# Fitting a helical minibinder to a DUF35 protein

The site on this DUF35 domain-containing protein from Nitrosocosmicus posed a problem of mixed chemistry. A binder had to cover nonpolar side chains spread over a helix, several strands and nearby loops, while accommodating the charges and backbone polar groups among them.

Target sequence: MSLFDLILQNASYGKLVTSFCVNCNKYMWPPNYICNCCNSKTSLRKIKRVGILLEKTQSNILGREGTFGIGEFGGIRLIGTIKEDVRIGEVIRIHEIGIKNGRLDIKFTILSS

Starting binder, 63 residues: MSEKEKMIYLFEQEKIKAESMLRSAQRALRESGGKDESAKKMIRMLKEMIADYQQFIDDKKAQ

Here is the predicted structure of the unmutated complex.
Amino acid sequence: MSLFDLILQNASYGKLVTSFCVNCNKYMWPPNYICNCCNSKTSLRKIKRVGILLEKTQSNILGREGTFGIGEFGGIRLIGTIKEDVRIGEVIRIHEIGIKNGRLDIKFTILSS
Amino acid sequence: MSEKEKMIYLFEQEKIKAESMLRSAQRALRESGGKDESAKKMIRMLKEMIADYQQFIDDKKAQ
């Protein structure tokens, strides 16, 4: 089963995995078999689910109005939906991961204290 | 669709999301008279993400 098959399969189960370079101790998104820093072979690893909201905006994505954010999780940046009242710089978690209409569907939420 | 084609499609959709957000951030920056620092930061991040998504798509199509 290819790296891409595994990522798609995991996403259908609500999990996000991507390439991880053990030598550089970093995740890569999008995935790559080869680390872009050291050229070592990467392995597949679950992303970190707790991160920080870097930015947010109102946008119309594929006919859907909403608040969308960029979150950073273990050094990678992901786009997901977020409640309008979550502030830039807050600690967030990935609440849902899935595939909807052939699209990756990620929802963030504030990490409750 | 094959699994390769599915992965290309997924990252094409991620690129489309990023491009939509980029247009929104660029509009916000223009409306602020170039003063919205948050929009500037968003624009930089989105351009980097779009470039990464495009590189992935190009690499997969070349296989």
């Amino acid at each position: 089963m290819s790296l891409f098959d595994l990522i798609l399969q995991n996403a259908s189960y609500g999990k996000l995995v991507t390439s991880f370079c053990v030598n550089c101790n970093k995740y890569m998104w999008p995935p790559n078999y080869i680390c872009n820093c050291c050229n070592s072979k990467t392995s597949l690893r679950k992303i970190k689910r707790v991160g920080i909201l870097l930015e947010k905006t109102q946008s119309n994505i594929l006919g859907r109005e909403g608040t969308f954010g960029i979150g950073e999780f273990g050094g990678i940046r992901l786009i997901g939906t977020i409640k309008e009242d979550v502030r830039i710089g807050e600690v967030i978690r990935i609440h849902e991961i899935g595939i909807k209409n052939g699209r990756l569907d990620i929802k963030f939420t504030i990490l409750s204290s | 669709m094959s699994e390769k084609e599915k992965m290309i499609y997924l990252f094409e959709q991620e690129k489309i999301k990023a491009e939509s957000m980029l247009r929104s951030a660029q509009r916000a920056l223009r409306e602020s008279g170039g003063k919205d620092e948050s929009a500037k930061k968003m624009i930089r991040m989105l351009k980097e993400m779009i470039a990464d998504y495009q590189q992935f798509i190009d690499d997969k199509k070349a296989q």

The binder's first helix ran from target F4 and L8, past W29 and L104, to the strand bearing Q58 and S59. Its second helix returned across target E55, I70 and R77 toward P30 and F4.

All structures were predicted, and the effect of each mutation was computed from the modelled interface, not measured. Each mutant was made from and compared with the baseline, the best design up to that point.

## M42L

Binder M42, in the second helix, lay against target E55, K56, T57 and I70. With leucine there, the mutant ranked far higher and became the baseline.

L42 kept these partners except K56. Binder K41 gained a salt bridge to target E55, and binder S24 settled against target S59, while binder L10 lost target R103. The shorter, less flexible leucine may have let the binder seat more closely on the strands.

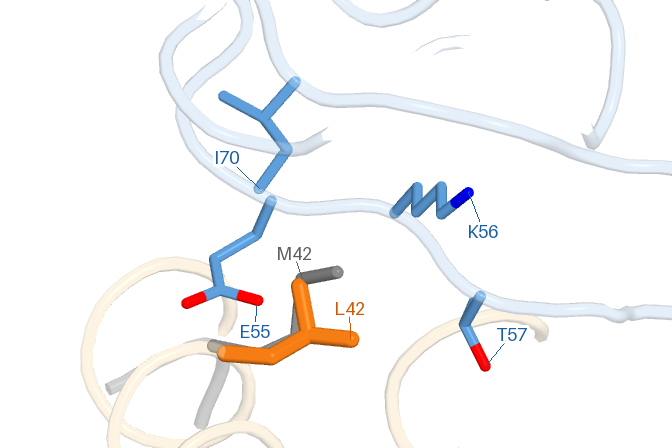
M42L, with the old side chain in gray, the new one in orange and target E55, K56, T57 and I70 in blue. Each close-up shows one of several predicted models, with close polar atoms joined by dashes; some don't hold up in repeat predictions, and the text doesn't count them.

## A18F

Binder A18, in the first helix, only grazed target I79. Phenylalanine was predicted to be strongly deleterious and was not kept.

The ring rested on I79, but the binder moved on the target. Binder M7 lost target L8, and both the S20 backbone hydrogen bond and the S24 packing with target S59 disappeared. There was probably too little room for a ring, so a local gain cost contacts in both directions along the helix.

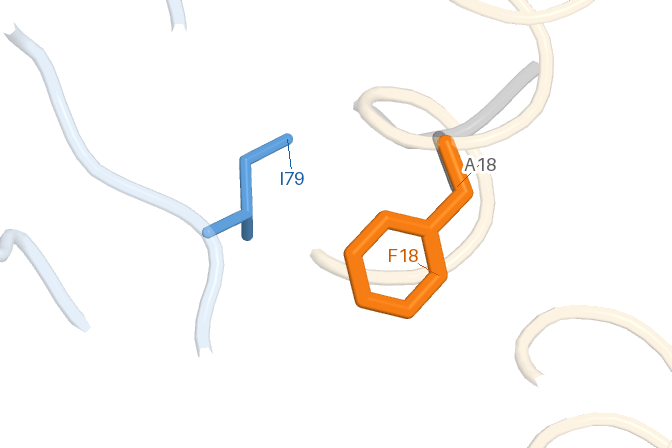
A18F beside target I79.

## E3Q

Binder E3, early in the first helix, touched target F4 and D5, placing its negative charge near that of D5. The mutant with uncharged glutamine ranked far lower, and E3 stayed.

Q3 retained D5 but not F4. The distant salt bridge from binder K41 to target E55 was lost, although binder L10 gained target R103 and L104. These changes did not clearly explain so large a drop, but removing an apparent repulsion was evidently no guarantee of improvement.

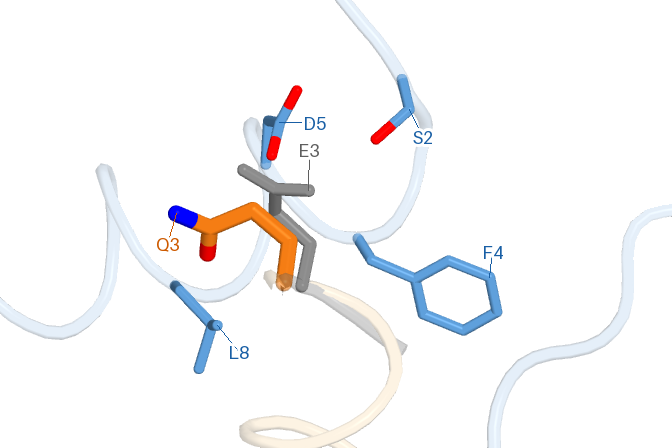
E3Q with target S2, F4, D5 and L8.

## Q13F

Binder Q13, midway along the first helix, leaned on target R103. Phenylalanine was predicted to be beneficial, and it joined M42L in the baseline.

F13 kept R103 and also reached target L62. Binder Y9 gained packing and a hydrogen bond with R103, and binder E3 met target S2. The ring likely suited this spot because it could cover a leucine while lying along an arginine side chain.

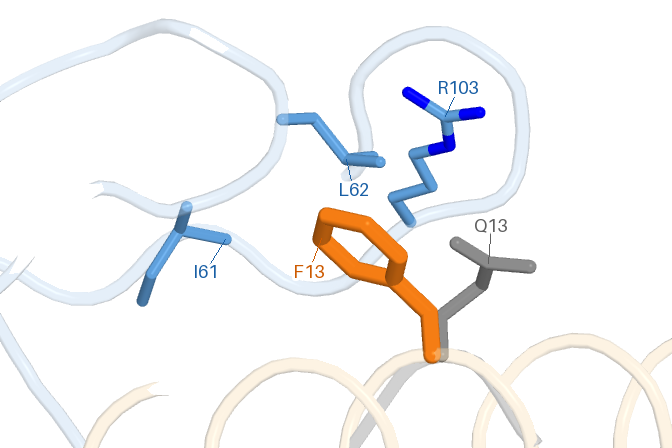
Q13F with target I61, L62 and R103.

## K60W

Binder K60, late in the second helix, contacted target F4. Tryptophan was predicted to be neutral, so the baseline stood.

W60 spanned target F4 and Y33, and binder M7 picked up target I7. Extra aromatic contact at this edge of the site apparently added little.

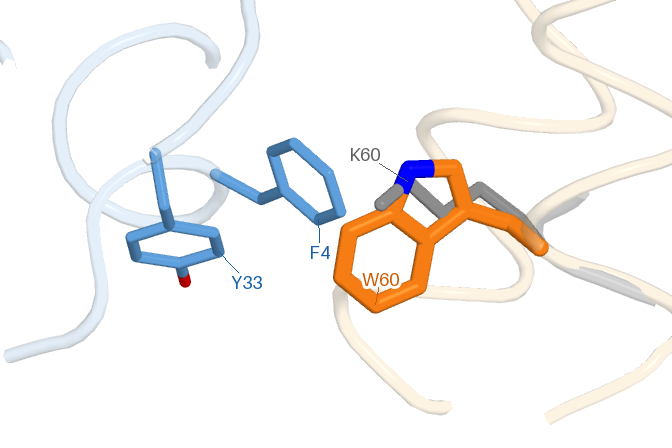
K60W with target F4 and Y33.

## K4W

Binder K4, in the first helix, made only glancing contact with target F4. The tryptophan mutant ranked level with the baseline and was set aside.

W4 lay against target F4 and Y33, and binder E3 gained a hydrogen bond to target S2. Reaching this aromatic pair from either helix had brought no advantage, perhaps because the added ring remained partly exposed.

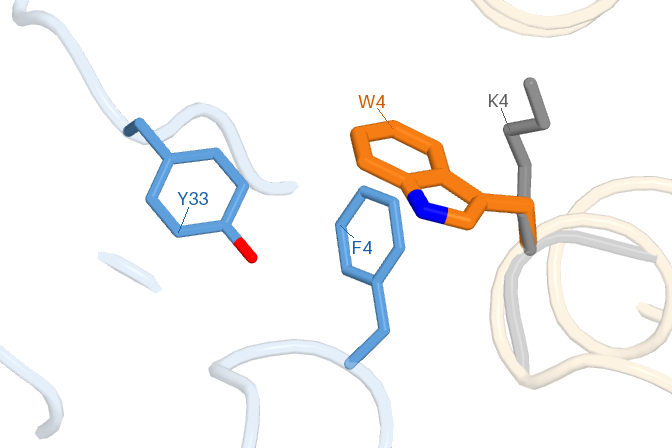
K4W with target F4 and Y33.

## L46D

Binder L46, in the second helix, rested on target I70. Mutation to aspartate was predicted to be neutral and was not carried forward.

D46 scarcely reached I70, but binder M21 now did, and binder S24 moved its packing from target S59 to T57. A charge beside a nonpolar patch is usually costly; here M21 may have compensated while the short aspartate stayed accessible to water.

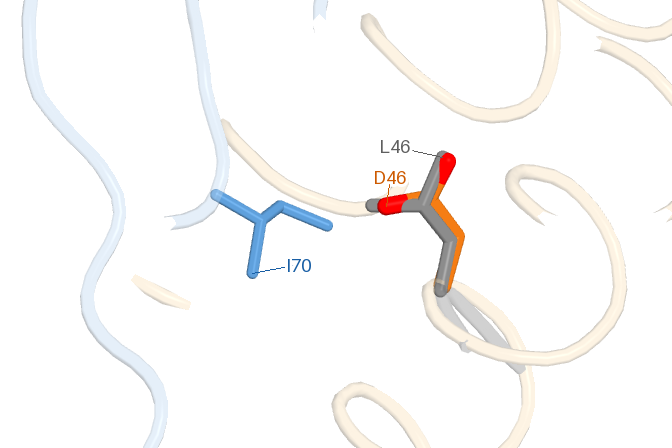
L46D beside target I70.

## E48D

Binder E48, in the second helix, formed a salt bridge with target R77. Shortening it to aspartate left the ranking essentially unchanged, and glutamate stayed.

D48 had no consistent partner on the target, and binder Y9 lost its packing against target R103. The bridge seemed to contribute little, as is common for ion pairs that compete with water.

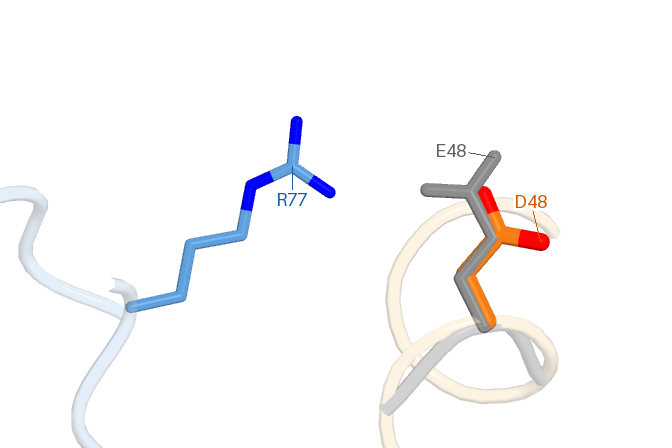
E48D beside target R77.

## M7I

Binder M7, in the first helix, sat among target F4, L8 and P31. Isoleucine was predicted to be neutral and was not adopted.

The new side chain held F4 and L8 but not P31, and binder E3 slipped off target S2. A shorter hydrophobic residue appeared sufficient against the target helix.

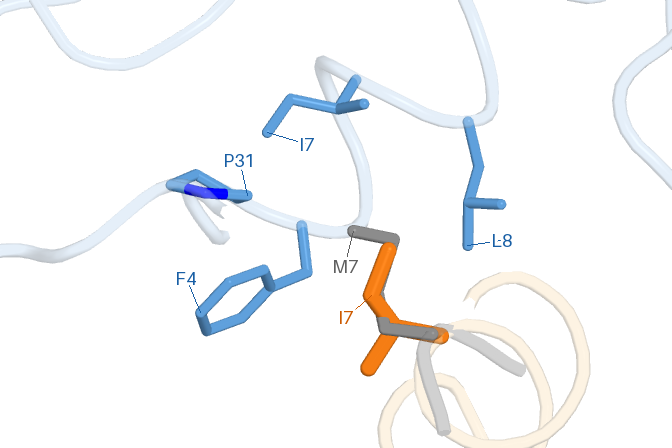
M7I with target F4, I7, L8 and P31.

## Y9E

Binder Y9, in the first helix, lay over target G102 and R103 and hydrogen-bonded to the latter. With glutamate there, the design ranked alongside the baseline, which was retained.

Despite its complementary charge, E9 did not pair with R103 or settle on any other target residue. Binder I16 gained target L62, and binder E3 hydrogen-bonded to target S2. Either these offset the loss or the tyrosine had contributed little.

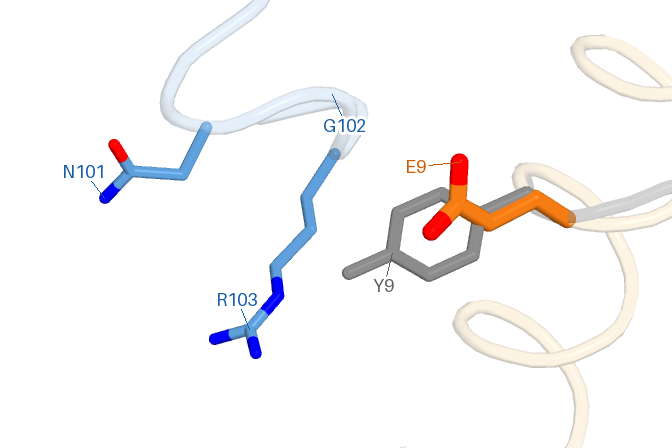
Y9E with target N101, G102 and R103.

## M45I

Binder M45, in the second helix, covered target L54, I70 and R77. The isoleucine mutant ranked neither higher nor lower, so methionine remained.

I45 touched the same residues, suggesting that either nonpolar shape could cover this patch.

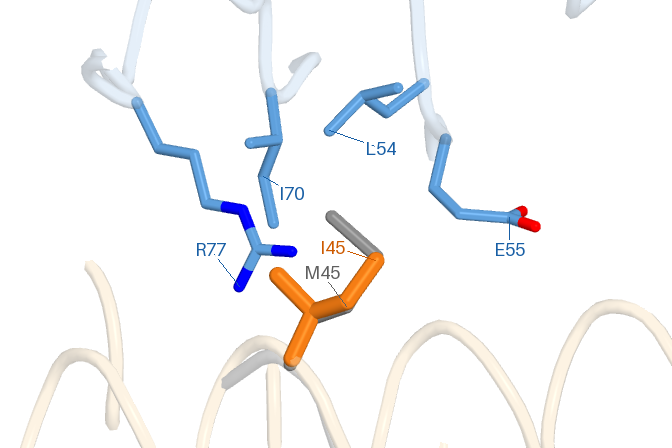
M45I with target L54, E55, I70 and R77.

## I16V

Binder I16, in the first helix, just brushed target L62. Trimming it to valine was predicted to be neutral and left the baseline in place.

V16 made no lasting contact with the target. Little was probably at stake, since binder F13 already covered L62.

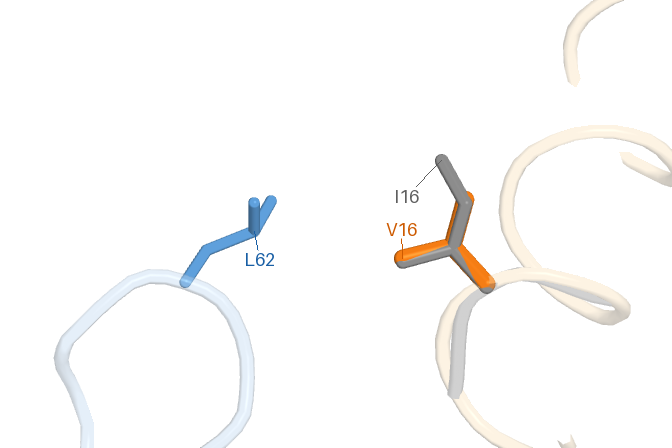
I16V beside target L62.

## Y9V

Valine replaced binder Y9, removing the ring that met target G102 and R103. The mutant ranked on a par with the baseline and was not kept.

V9 only skimmed G102. Binder F13 gained G102 and binder I16 gained target L62, while binder L10 lost target L104. As with glutamate, neighbouring residues may have made up for the missing tyrosine.

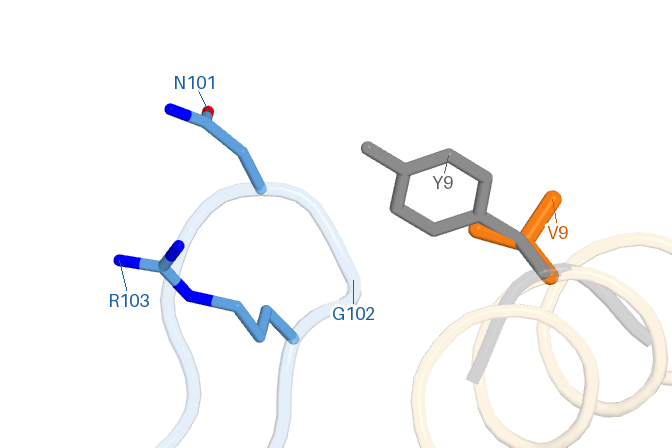
Y9V with target N101, G102 and R103.

## E14S

Binder E14, in the first helix, pressed against target L104. Serine was predicted to be neutral, and the baseline kept glutamate.

S14 gave up L104 and came only marginally within reach of target I79, while binder M7 gained target I7. The lost contact may have been redundant, because binder L10 and K17 also engaged L104.

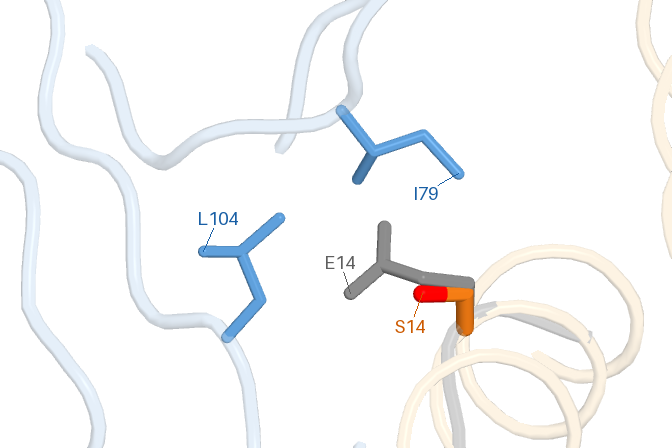
E14S with target I79 and L104.

## E48N

Binder E48, the salt-bridge partner of target R77, was changed to asparagine. The ranking hardly moved, and the mutation was dropped.

N48 found no regular contact with the target. Together with E48D, this suggested that neither the reach nor the charge of glutamate was essential here.

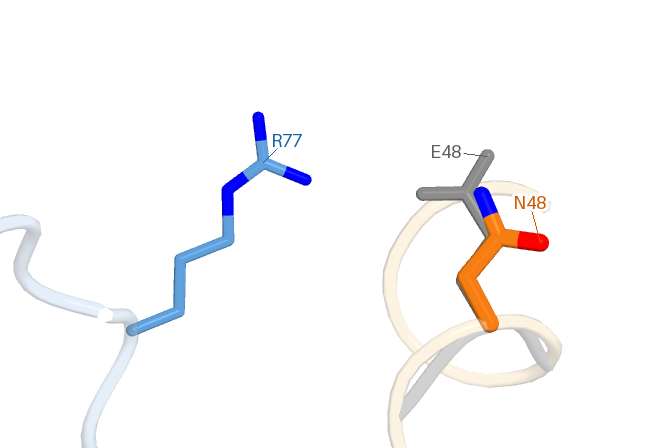
E48N beside target R77.

## K4Y

Tyrosine took the place of binder K4, which lay at the fringe of target F4. This mutation was predicted to be neutral and was not retained.

Y4 made fuller contact with F4, and binder E3 hydrogen-bonded to target S2. Like tryptophan, it seemed too peripheral to matter.

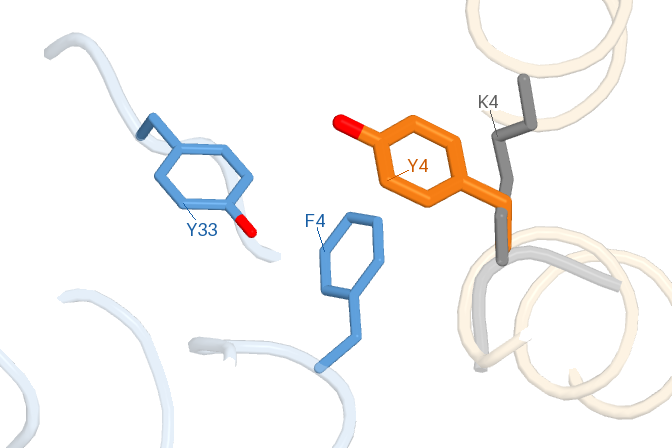
K4Y with target F4 and Y33.

## S20Q

Binder S20, in the first helix, hydrogen-bonded through its backbone to target S59. The glutamine mutant ranked about equal to the baseline, so serine stayed.

Q20 preserved that bond, touched target I61 and hydrogen-bonded to the backbone of target L62; binder M21 also reached I61. However, binder Y9 lost its hold on target R103, and binder S24 lost its bond to the backbone of target Q58. The gains and losses plausibly cancelled.

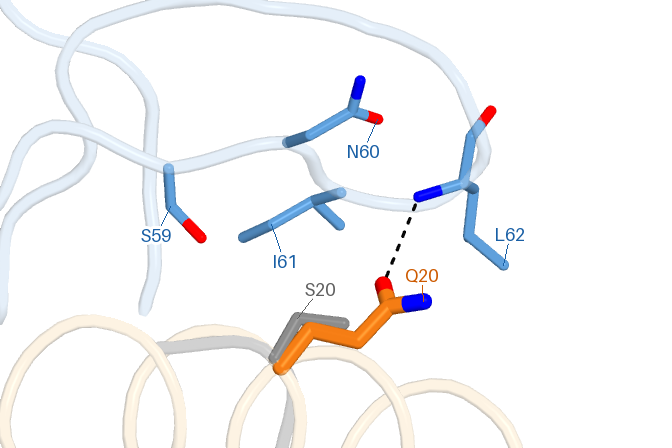
S20Q with target S59, N60, I61 and L62.

## Y9M

Binder Y9, with its contacts to target G102 and R103, was mutated to methionine. The predicted effect was neutral, and tyrosine remained.

M9 only brushed target N101 and G102. As with valine, binder F13 and I16 gained target G102 and L62 respectively, and binder L10 lost target L104. Tolerance of acidic, branched and flexible replacements implied that the tyrosine's hydrogen bond was dispensable.

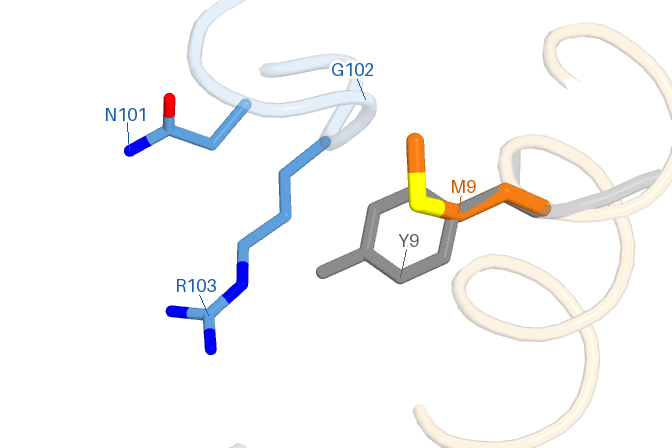
Y9M with target N101, G102 and R103.

## K41R

Binder K41, in the second helix, lay against target E55 and formed a salt bridge with it. Arginine was predicted to be neutral and was not taken up.

R41 reproduced both interactions, so either long, positively charged side chain appeared to serve.

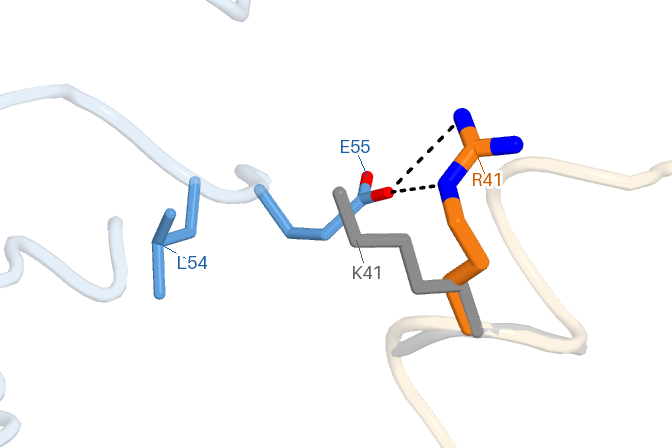
K41R with target L54 and E55.

## The design with M42L and Q13F

The best design overall carried M42L and Q13F. It ranked far higher than the starting binder, and its interface was predicted with confidence.

Final sequence: MSEKEKMIYLFEFEKIKAESMLRSAQRALRESGGKDESAKKLIRMLKEMIADYQQFIDDKKAQ

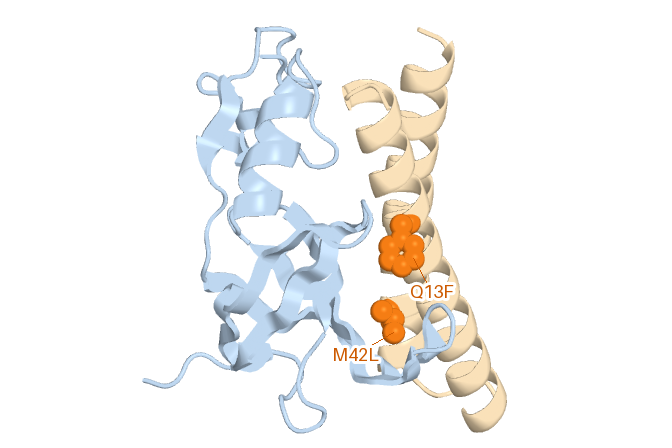
The whole final complex, with the target in pale blue, the binder in pale orange and the M42L and Q13F side chains as orange spheres.

## What the predictions favored

The predictions favored well-fitted nonpolar side chains at two binder positions: leucine at 42, against target E55, T57 and I70, and phenylalanine at 13, against target L62 and R103. They also strongly preferred glutamate to glutamine at binder position 3, despite the nearby target D5.

Much of the remaining modelled interface was never mutated, so its importance was inferred from contacts alone. Binder F11, Y53 and F56 placed rings on the target loop from W29 to P31, while binder M21 and M49 covered the strands around target I79. Binder K17 and S24 hydrogen-bonded to the target backbone, and binder S38 to target E55.

Methionine and isoleucine served equally at binder positions 7 and 45, as did lysine and arginine at 41. Positions 9, 14, 16, 20, 46 and 48 tolerated the replacements tried, though only singly. Aromatic residues at 4 or 60 added contact without predicted benefit. The changes to avoid were glutamine at 3 and a bulky ring at 18, where the predictions favored a small alanine facing target I79.